# Design review: a minibinder for a Devosia PTS sugar transporter subunit IIA

Target, PTS sugar transporter subunit IIA from Devosia sp. (possibly a single domain of it): MELADILAEDAVLDCTGVTSKRQLFDILSKKASEITGKDQNDILAAIAGREELGSTGLGNGIAIPHGKLNGLKGVTAVFARLDTPIDFDAVDDQPVDVVIMLLAPVGAGADHLKALSRVAR

Starting design, a helical minibinder of 65 residues: SPPSPEELRRNIMAGALYVAANPNDEEAFELFWDALDTGDFSEFKEVVGEETFEEMKELFEELFQ

The two are predicted to dock like this:
Amino acid sequence: MELADILAEDAVLDCTGVTSKRQLFDILSKKASEITGKDQNDILAAIAGREELGSTGLGNGIAIPHGKLNGLKGVTAVFARLDTPIDFDAVDDQPVDVVIMLLAPVGAGADHLKALSRVAR
Amino acid sequence: SPPSPEELRRNIMAGALYVAANPNDEEAFELFWDALDTGDFSEFKEVVGEETFEEMKELFEELFQ
Repeated sequence: MELADILAEDAVLDCTGVTSKRQLFDILSKKASEITGKDQNDILAAIAGREELGSTGLGNGIAIPHGKLNGLKGVTAVFARLDTPIDFDAVDDQPVDVVIMLLAPVGAGADHLKALSRVAR
Repeated sequence: SPPSPEELRRNIMAGALYVAANPNDEEAFELFWDALDTGDFSEFKEVVGEETFEEMKELFEELFQ
């Protein structure tokens, strides 16, 4: 199975010089907009809005920014590796250098958002 | 016994890669998020298949290592 068979074009980012969560979210939102055709500001609002409820830094250097968008056909992911770990307020207070942004379609119901929110706690 | 932090990281990345590649697999998505909460990917692996899960782990290593 080839990588191109699984992921959208360039859905994996090797990021250099990222120093903040906001800078990271801008990069992720731009790439997801290119992949999905959805408005970048809508994507940013979804993931930043979720992050305000509590960090999506899961520990062990991993964060999963996520949110729901209208018009998606299914789950969309953007993977990023940071050359320098950044502060993310993760549950174990470790900095984050591996990031997986997940976008889920609206219409899966409120239960998906509740489940994602509980993981962040 | 619980996975090491590094094995947990690899399991999380493999699961995320699978759900990205299979966006309509709602059962797998729900099990992925359950596994994030517990750290236990056994049910997720059972549903998606051990061979498929190992392929995702290998692809993760190619992407990030």

The site on the target is largely hydrophobic. Strands supply Val12, Phe79, Val98 and Ile100, loops add Leu58, Ile62, Ile64 and Val75, and a helix contributes Leu7. Its polar residues include Asn60, His66, Arg81, Asp97 and His112.

All structures and binding outcomes here are computed, and none has been measured. Each candidate is made from the best design so far, called the reference, and compared with it.

## Lysine in place of Ala21

The first candidate puts a long, positively charged side chain at Ala21, in the binder's first helix. The starting design has no reliable placement on the target, so the alanine's contacts are unknown. The replacement is predicted to be tolerated, without benefit. The placement remains uncertain, and the starting design stays the reference.

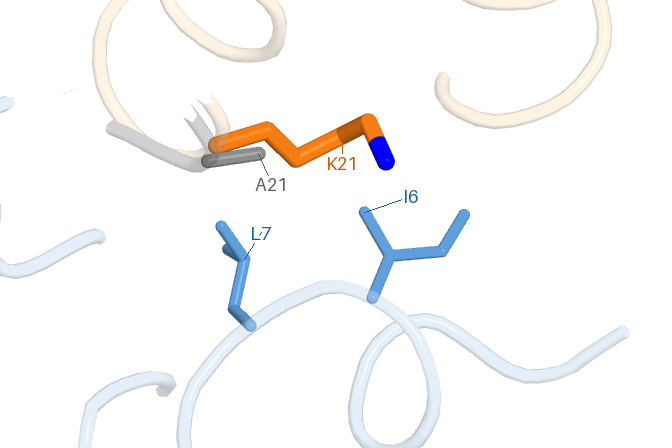
Lysine in place of Ala21, with the old side chain gray, the new one orange, and target residues Ile6 and Leu7 blue. In every panel, a dashed line is a polar contact in that particular model; the description keeps to bonds found in a majority of the models.

## Leucine in place of Trp33 and alanine in place of Leu59

Two hydrophobic binder residues shrink, Trp33 in the second helix and Leu59 in the fourth, neither with assignable contacts. By the score, the candidate is about level with the reference, and it is set aside. Leu33 rests against target His112 and Ala59 grazes target Leu3 and Ile6, but these contacts bring no evident advantage.

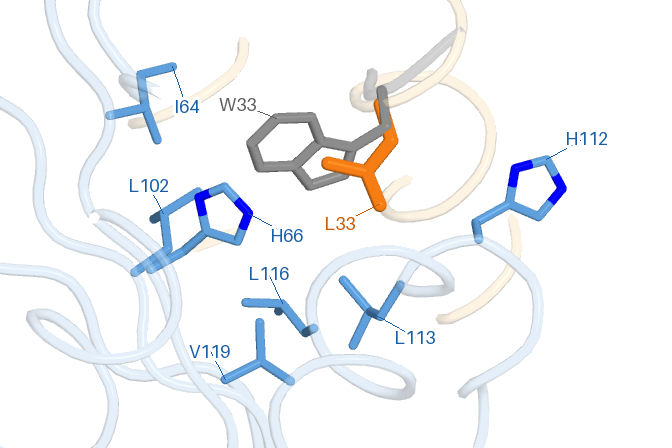
Leucine in place of Trp33, with target residues including Ile64, His66 and His112.

## Methionine in place of Leu17

Leu17, in the binder's first helix and also without known partners, gives way to a more flexible hydrophobic residue. Predicted binding is essentially unchanged. Met17 lies against target Leu3 and Phe79, yet this conservative exchange seems to add little, and the reference keeps leucine.

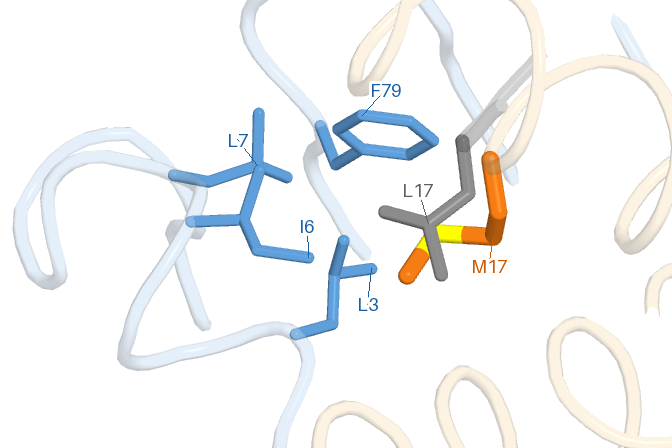
Methionine in place of Leu17, with target Leu3, Ile6, Leu7 and Phe79.

## Isoleucine in place of Leu36

This replacement moves the side-chain branch closer to the backbone at Leu36, a second-helix residue whose contacts are undetermined. The candidate is predicted to bind far better and becomes the reference. The binder now has a defined position, with Ile36 against target Leu58. Because the two side chains are isomers of similar hydrophobicity, shape is the likely cause, although this contact alone hardly explains so large a gain.

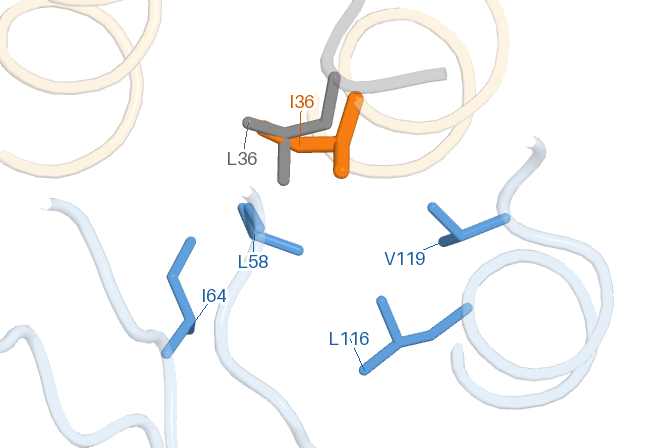
Isoleucine in place of Leu36, with target Leu58, Ile64, Leu116 and Val119.

## Tyrosine in place of Phe64

Phe64, near the end of the binder's fourth helix, sits against target Phe79, Arg81 and Val98. Adding a hydroxyl to its ring is predicted to be damaging, so phenylalanine stays. Tyr64 still meets Arg81 and forms a backbone hydrogen bond with it, but leaves Phe79 and Val98, while binder Trp33 parts from target His66. The polar ring tip may be a poor match for this mostly hydrophobic patch.

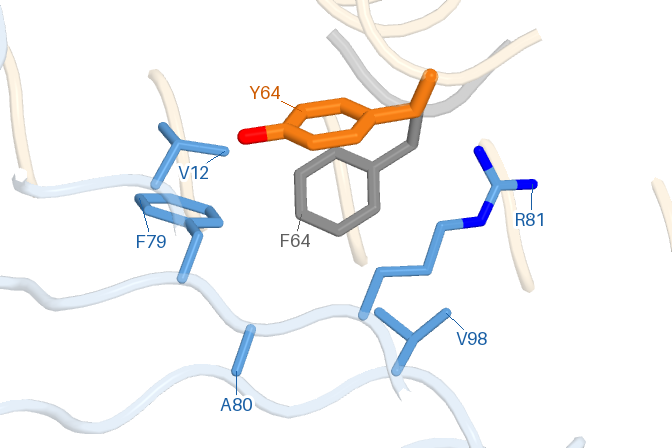
Tyrosine in place of Phe64, with target residues including Phe79, Arg81 and Val98.

## Glutamine in place of Leu8 and lysine in place of Ala21

Both replacements make the binder's first helix more polar. Leu8 only brushes target Asn60, and Ala21 rests on target Ile6. The pair is superior by the score, and both join Ile36 in the reference.

Gln8 stays in marginal contact with Asn60, and Lys21 just reaches target Leu7. Binder Ile12 gains target Leu58, while binder Leu63 loses target Val12. Polar side chains may suit these peripheral positions, but neither can take the credit: lysine alone is neutral in the starting design, which is a different background.

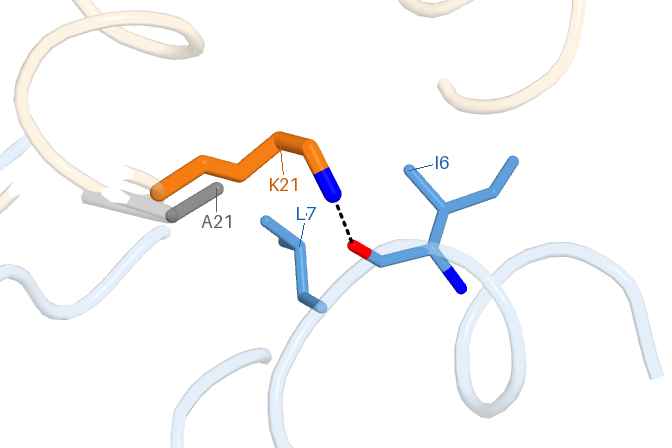
Lysine in place of Ala21, with target Ile6 and Leu7.

## Glycine in place of Pro23

Pro23, in the loop after the binder's first helix, nestles against target Gly74 and Val75 and shares a backbone-to-backbone hydrogen bond with Val75. With glycine there, the candidate is predicted to bind worse and is dropped. The hydrogen bond survives, but the ring's packing is gone. Binder Ile12 and Met13 also lose target Leu58 and Ile62, respectively, and binder Leu63 loses its backbone hydrogen bond to target Arg81. Proline probably provides both a contact surface and a stiff loop that positions the helices.

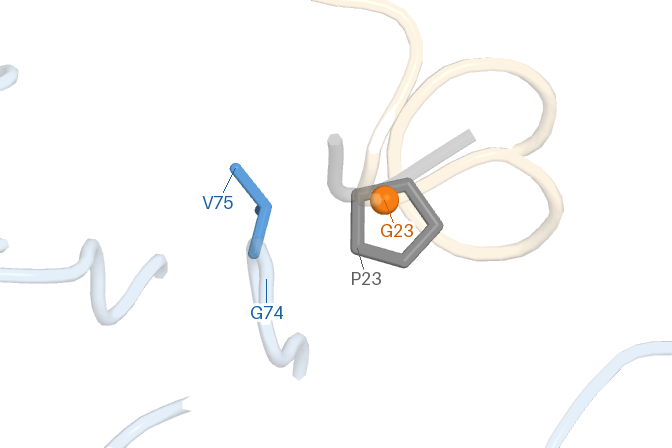
Glycine in place of Pro23, with target Gly74 and Val75.

## Glutamate in place of Ile36

A negative charge goes where binder Ile36 meets target Leu58. The result is far inferior by the score, and isoleucine remains. The binder can no longer be placed reliably, plausibly because a carboxylate against leucine would give up water without gaining a polar partner.

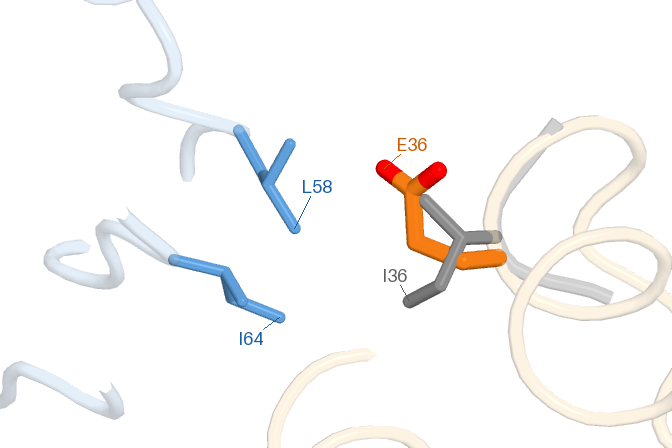
Glutamate in place of Ile36, with target Leu58 and Ile64.

## Alanine in place of Arg9

Arg9, in the binder's first helix, forms a salt bridge with target Asp97, hydrogen-bonds to the backbone of target Asn60, and lies along target Ile62 and Val98. Cutting it back to alanine is predicted to be severely damaging, and the reference stands. No dependable binding arrangement remains. A methyl group can make neither polar interaction, which suggests that arginine anchors the helix.

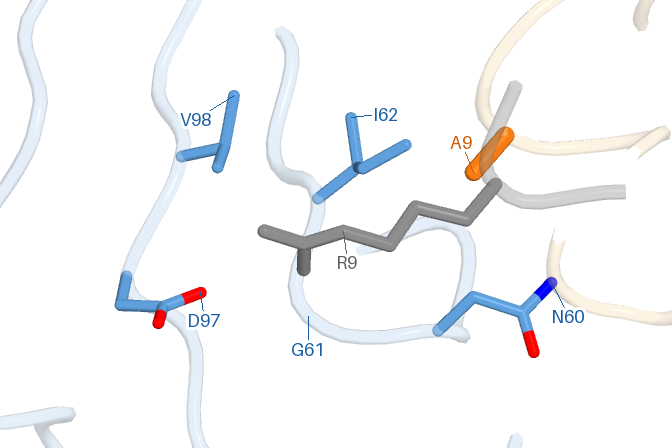
Alanine in place of Arg9, with target Asn60, Gly61, Ile62, Asp97 and Val98.

## Histidine in place of Arg9 and tyrosine in place of Pro23

Aromatic rings replace binder Arg9, the partner of target Asp97 and Asn60, and binder Pro23, which covers target Gly74 and Val75. This candidate is predicted to bind far worse, and neither replacement is kept. Its position on the target is uncertain. Histidine is shorter than arginine and usually neutral, while tyrosine lacks proline's backbone constraint, so either or both could be responsible.

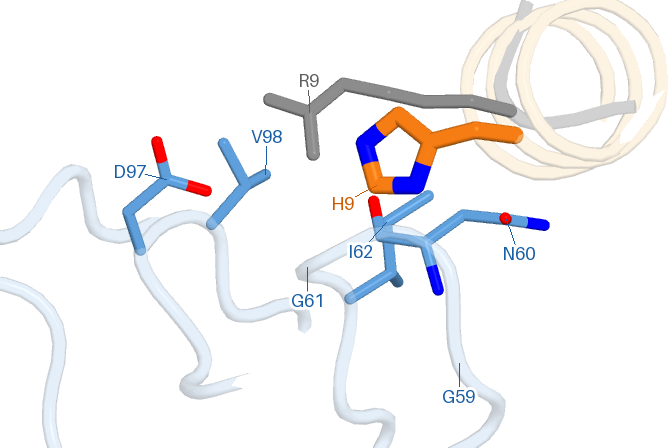
Histidine in place of Arg9, with the candidate overlaid on the earlier design's pose beside target residues including Asn60, Ile62 and Asp97.

## Tyrosine in place of Arg9

Tyrosine offers bulk and a hydrogen-bond donor where binder Arg9 links target Asn60 and Asp97. The score puts the candidate far below the reference, which keeps arginine. Again no trustworthy placement emerges. Taken with the alanine and histidine candidates, this suggests that the position needs arginine's combination of reach, charge and hydrogen bonding.

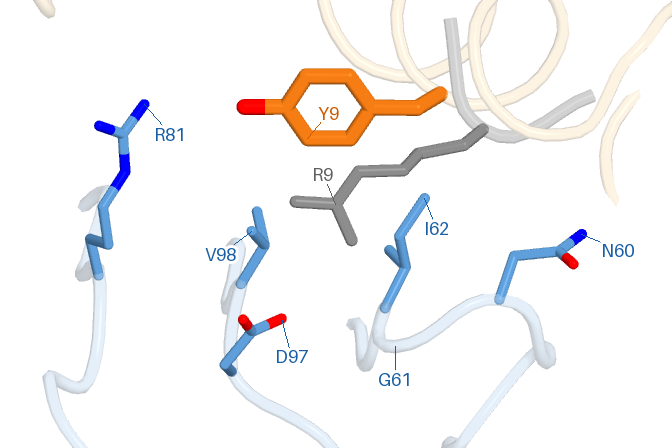
Tyrosine in place of Arg9, with target residues including Asn60, Ile62, Arg81 and Asp97.

## Phenylalanine in place of Leu63

Leu63, in the binder's fourth helix, makes a backbone hydrogen bond to target Arg81. Phenylalanine here is predicted to be tolerated, with no clear gain, and is not adopted. It preserves the bond and reaches target Leu3 and Val12, while binder Lys21 settles against target Ile6. There appears to be room for a ring, but extra contact need not improve a prediction.

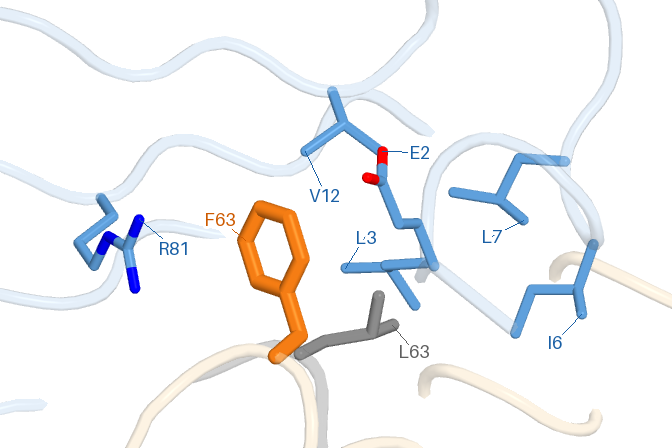
Phenylalanine in place of Leu63, with target residues including Leu3, Val12 and Arg81.

## Methionine in place of Phe64

A flexible, nonpolar chain replaces the ring of binder Phe64, which touches target Phe79, Arg81 and Val98. The replacement is predicted to be advantageous and enters the reference.

Met64 keeps Arg81 and Val98, gives up Phe79, and adds a backbone hydrogen bond to Arg81. Neighboring Leu63 now engages target Val12 and Phe79. In exchange, binder Ala16 and Leu17 lose Phe79, and binder Ile12 loses target Leu58. Methionine's flexibility may let the end of the fourth helix seat more comfortably.

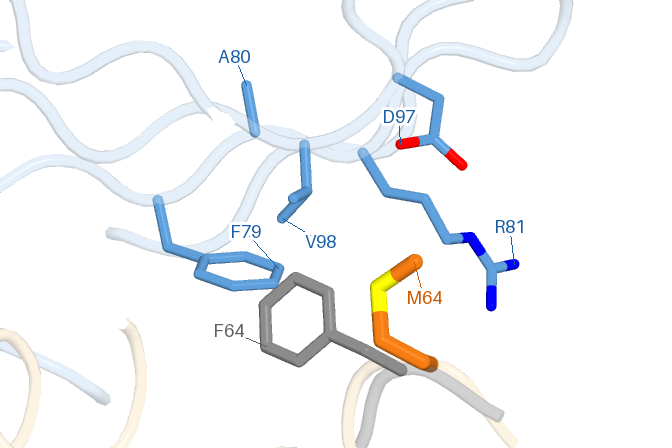
Methionine in place of Phe64, with target residues including Phe79, Arg81 and Val98.

## Histidine in place of Asn22 and valine in place of Glu26

Binder Asn22 is a loop residue with no persistent target contact, and Glu26, in the second helix, only skims target His112. Replacing both leaves predicted binding about the same, so the reference is unchanged. Neither new side chain holds a contact with the target, which probably explains the indifference.

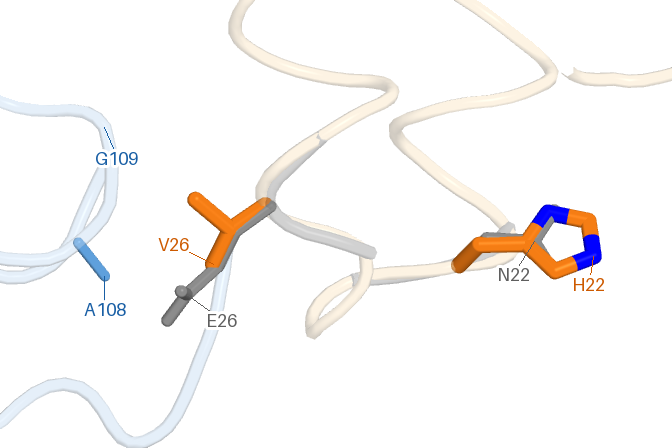
Histidine in place of Asn22 and valine in place of Glu26, with the old binder overlaid on the new pose near target Ala108 and Gly109.

## Tyrosine in place of Met64

Binder Met64 lies against target Arg81 and Val98, with a backbone hydrogen bond to Arg81. The tyrosine candidate is far inferior by the score, and methionine stays. Tyr64 touches both residues but lacks the bond. That loss is unlikely to be the whole reason, since the earlier Tyr64 candidate has the bond and still falls behind. A rigid ring with a polar tip seems a poor fit in either setting.

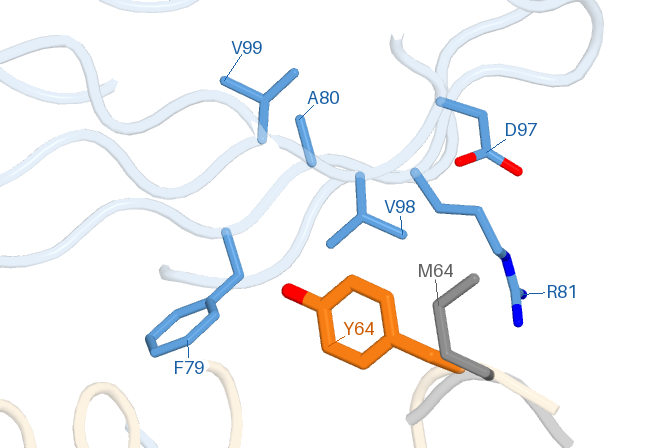
Tyrosine in place of Met64, with target residues including Phe79, Arg81, Asp97 and Val98.

## Glutamate in place of Arg10

This candidate reverses the charge of Arg10, a first-helix residue with no lasting target partner. The reversal is predicted to be tolerated, though it is not carried forward. Glu10 finds no steady partner either, so this position appears to lie outside the interface despite being next to Arg9.

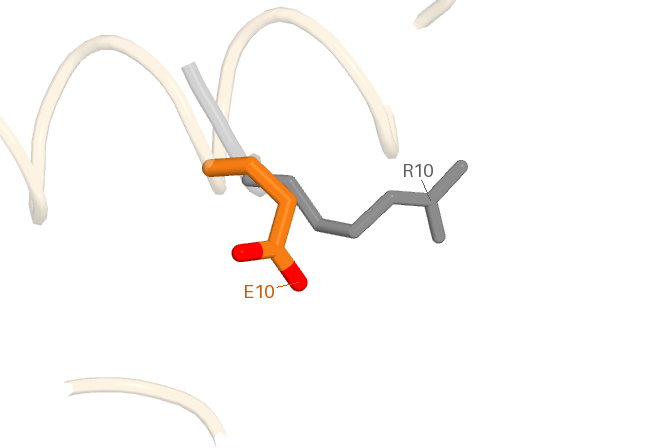
Glutamate in place of Arg10, with no target residue near enough to be drawn.

## Valine in place of Glu26 and arginine in place of Glu61

Two acidic binder residues change: Glu26, at the fringe of target His112, and Glu61, in the fourth helix with no stable target contact. Together the replacements are predicted to be highly damaging, and both are discarded. Neither new residue engages the target consistently, so contacts do not explain the result. Because Val26 is tolerated alongside His22, suspicion falls on the charge reversal at position 61 or on the combination.

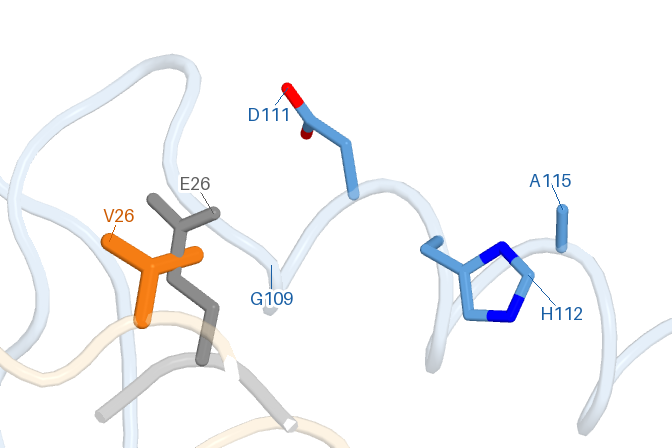
Valine in place of Glu26, with target Gly109, Asp111, His112 and Ala115.

## Glycine in place of Ala14 and valine in place of Glu26

Ala14 sits in the binder's first helix without a regular target partner, while Glu26 lightly touches target His112. With both replaced, the binder is predicted to bind far worse, and the reference holds. Neither new residue keeps a target contact, but binder Met13 loses target Ile62, Phe79 and Ile100, as binder Leu17 and Met64 pick up Phe79. Glycine may loosen the helix and so disturb its neighbor Met13.

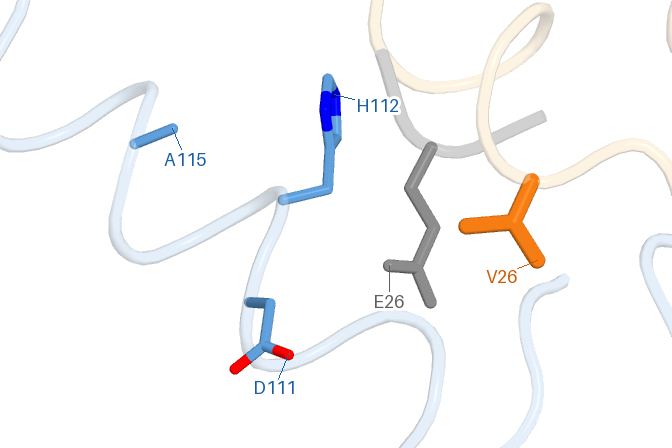
Valine in place of Glu26, with target Asp111, His112 and Ala115.

## Valine in place of Glu26

Here binder Glu26, with its glancing contact to target His112, is the only residue replaced. The score shows no real difference, and glutamate is retained. Val26 has no sustained target contact. Its neutrality points to Arg61 and Gly14 as the likelier causes of the two preceding losses, although neither is tested without valine.

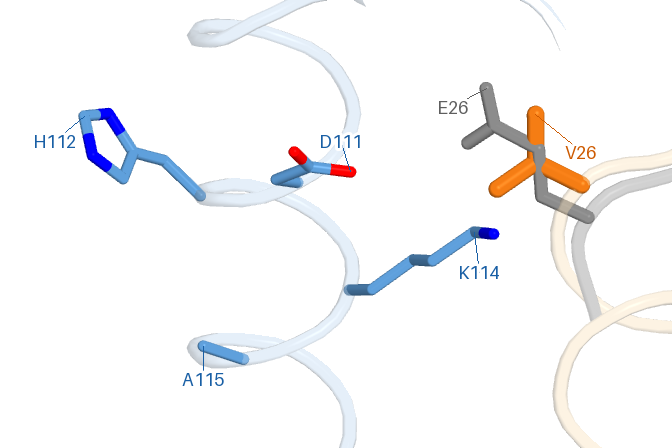
Valine in place of Glu26, with target Asp111, His112, Lys114 and Ala115.

## The resulting design and what the target favors

The best design overall carries glutamine in place of Leu8, lysine in place of Ala21, isoleucine in place of Leu36 and methionine in place of Phe64. It is predicted to bind far better than the starting design, and its interface is modelled with confidence.

Final sequence: SPPSPEEQRRNIMAGALYVAKNPNDEEAFELFWDAIDTGDFSEFKEVVGEETFEEMKELFEELMQ

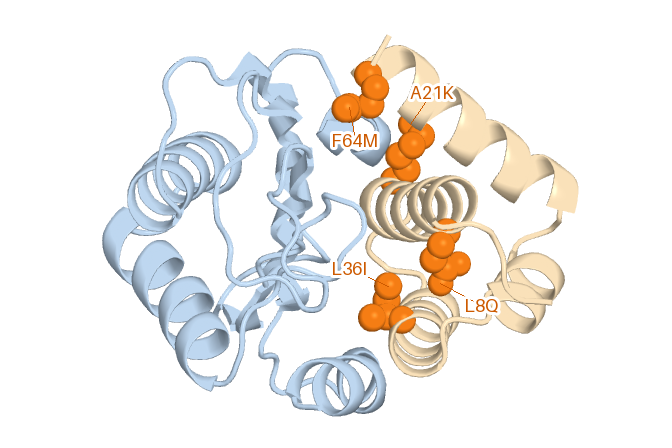
The whole final complex, with the target pale blue, the binder pale orange, and side chains that differ from the start as orange spheres.

The predictions favor a broad hydrophobic face with well-placed polar anchors. On the binder's first helix, Arg9 pairs with target Asp97 and the Asn60 backbone, while Ile12, Met13 and Ala16 together cover target Ile62, Phe79, Val98 and Ile100. At the edges, polar Gln8 and Lys21 are favored as a pair, with the lysine resting on target Leu7. In the loop, rigid Pro23 fits target Gly74 and Val75.

On the second helix, aromatic Phe29, Phe32 and Trp33 spread over target Val75, Ile64 and His66, and isoleucine at position 36 is strongly preferred to leucine against target Leu58. On the fourth, nonpolar Phe60, Leu63 and Met64 cover target Val12, Phe79 and Val98, and the latter two binder residues make backbone hydrogen bonds to target Arg81. Flexible methionine is the best of the residues tried at position 64.

The predictions argue against replacing Arg9, and against glutamate at 36, tyrosine at 64 and glycine at 23. Less directly, they also disfavor glycine at 14 and arginine at 61. Binder positions 10, 22 and 26 accept the replacements tried and look like the safest places to vary.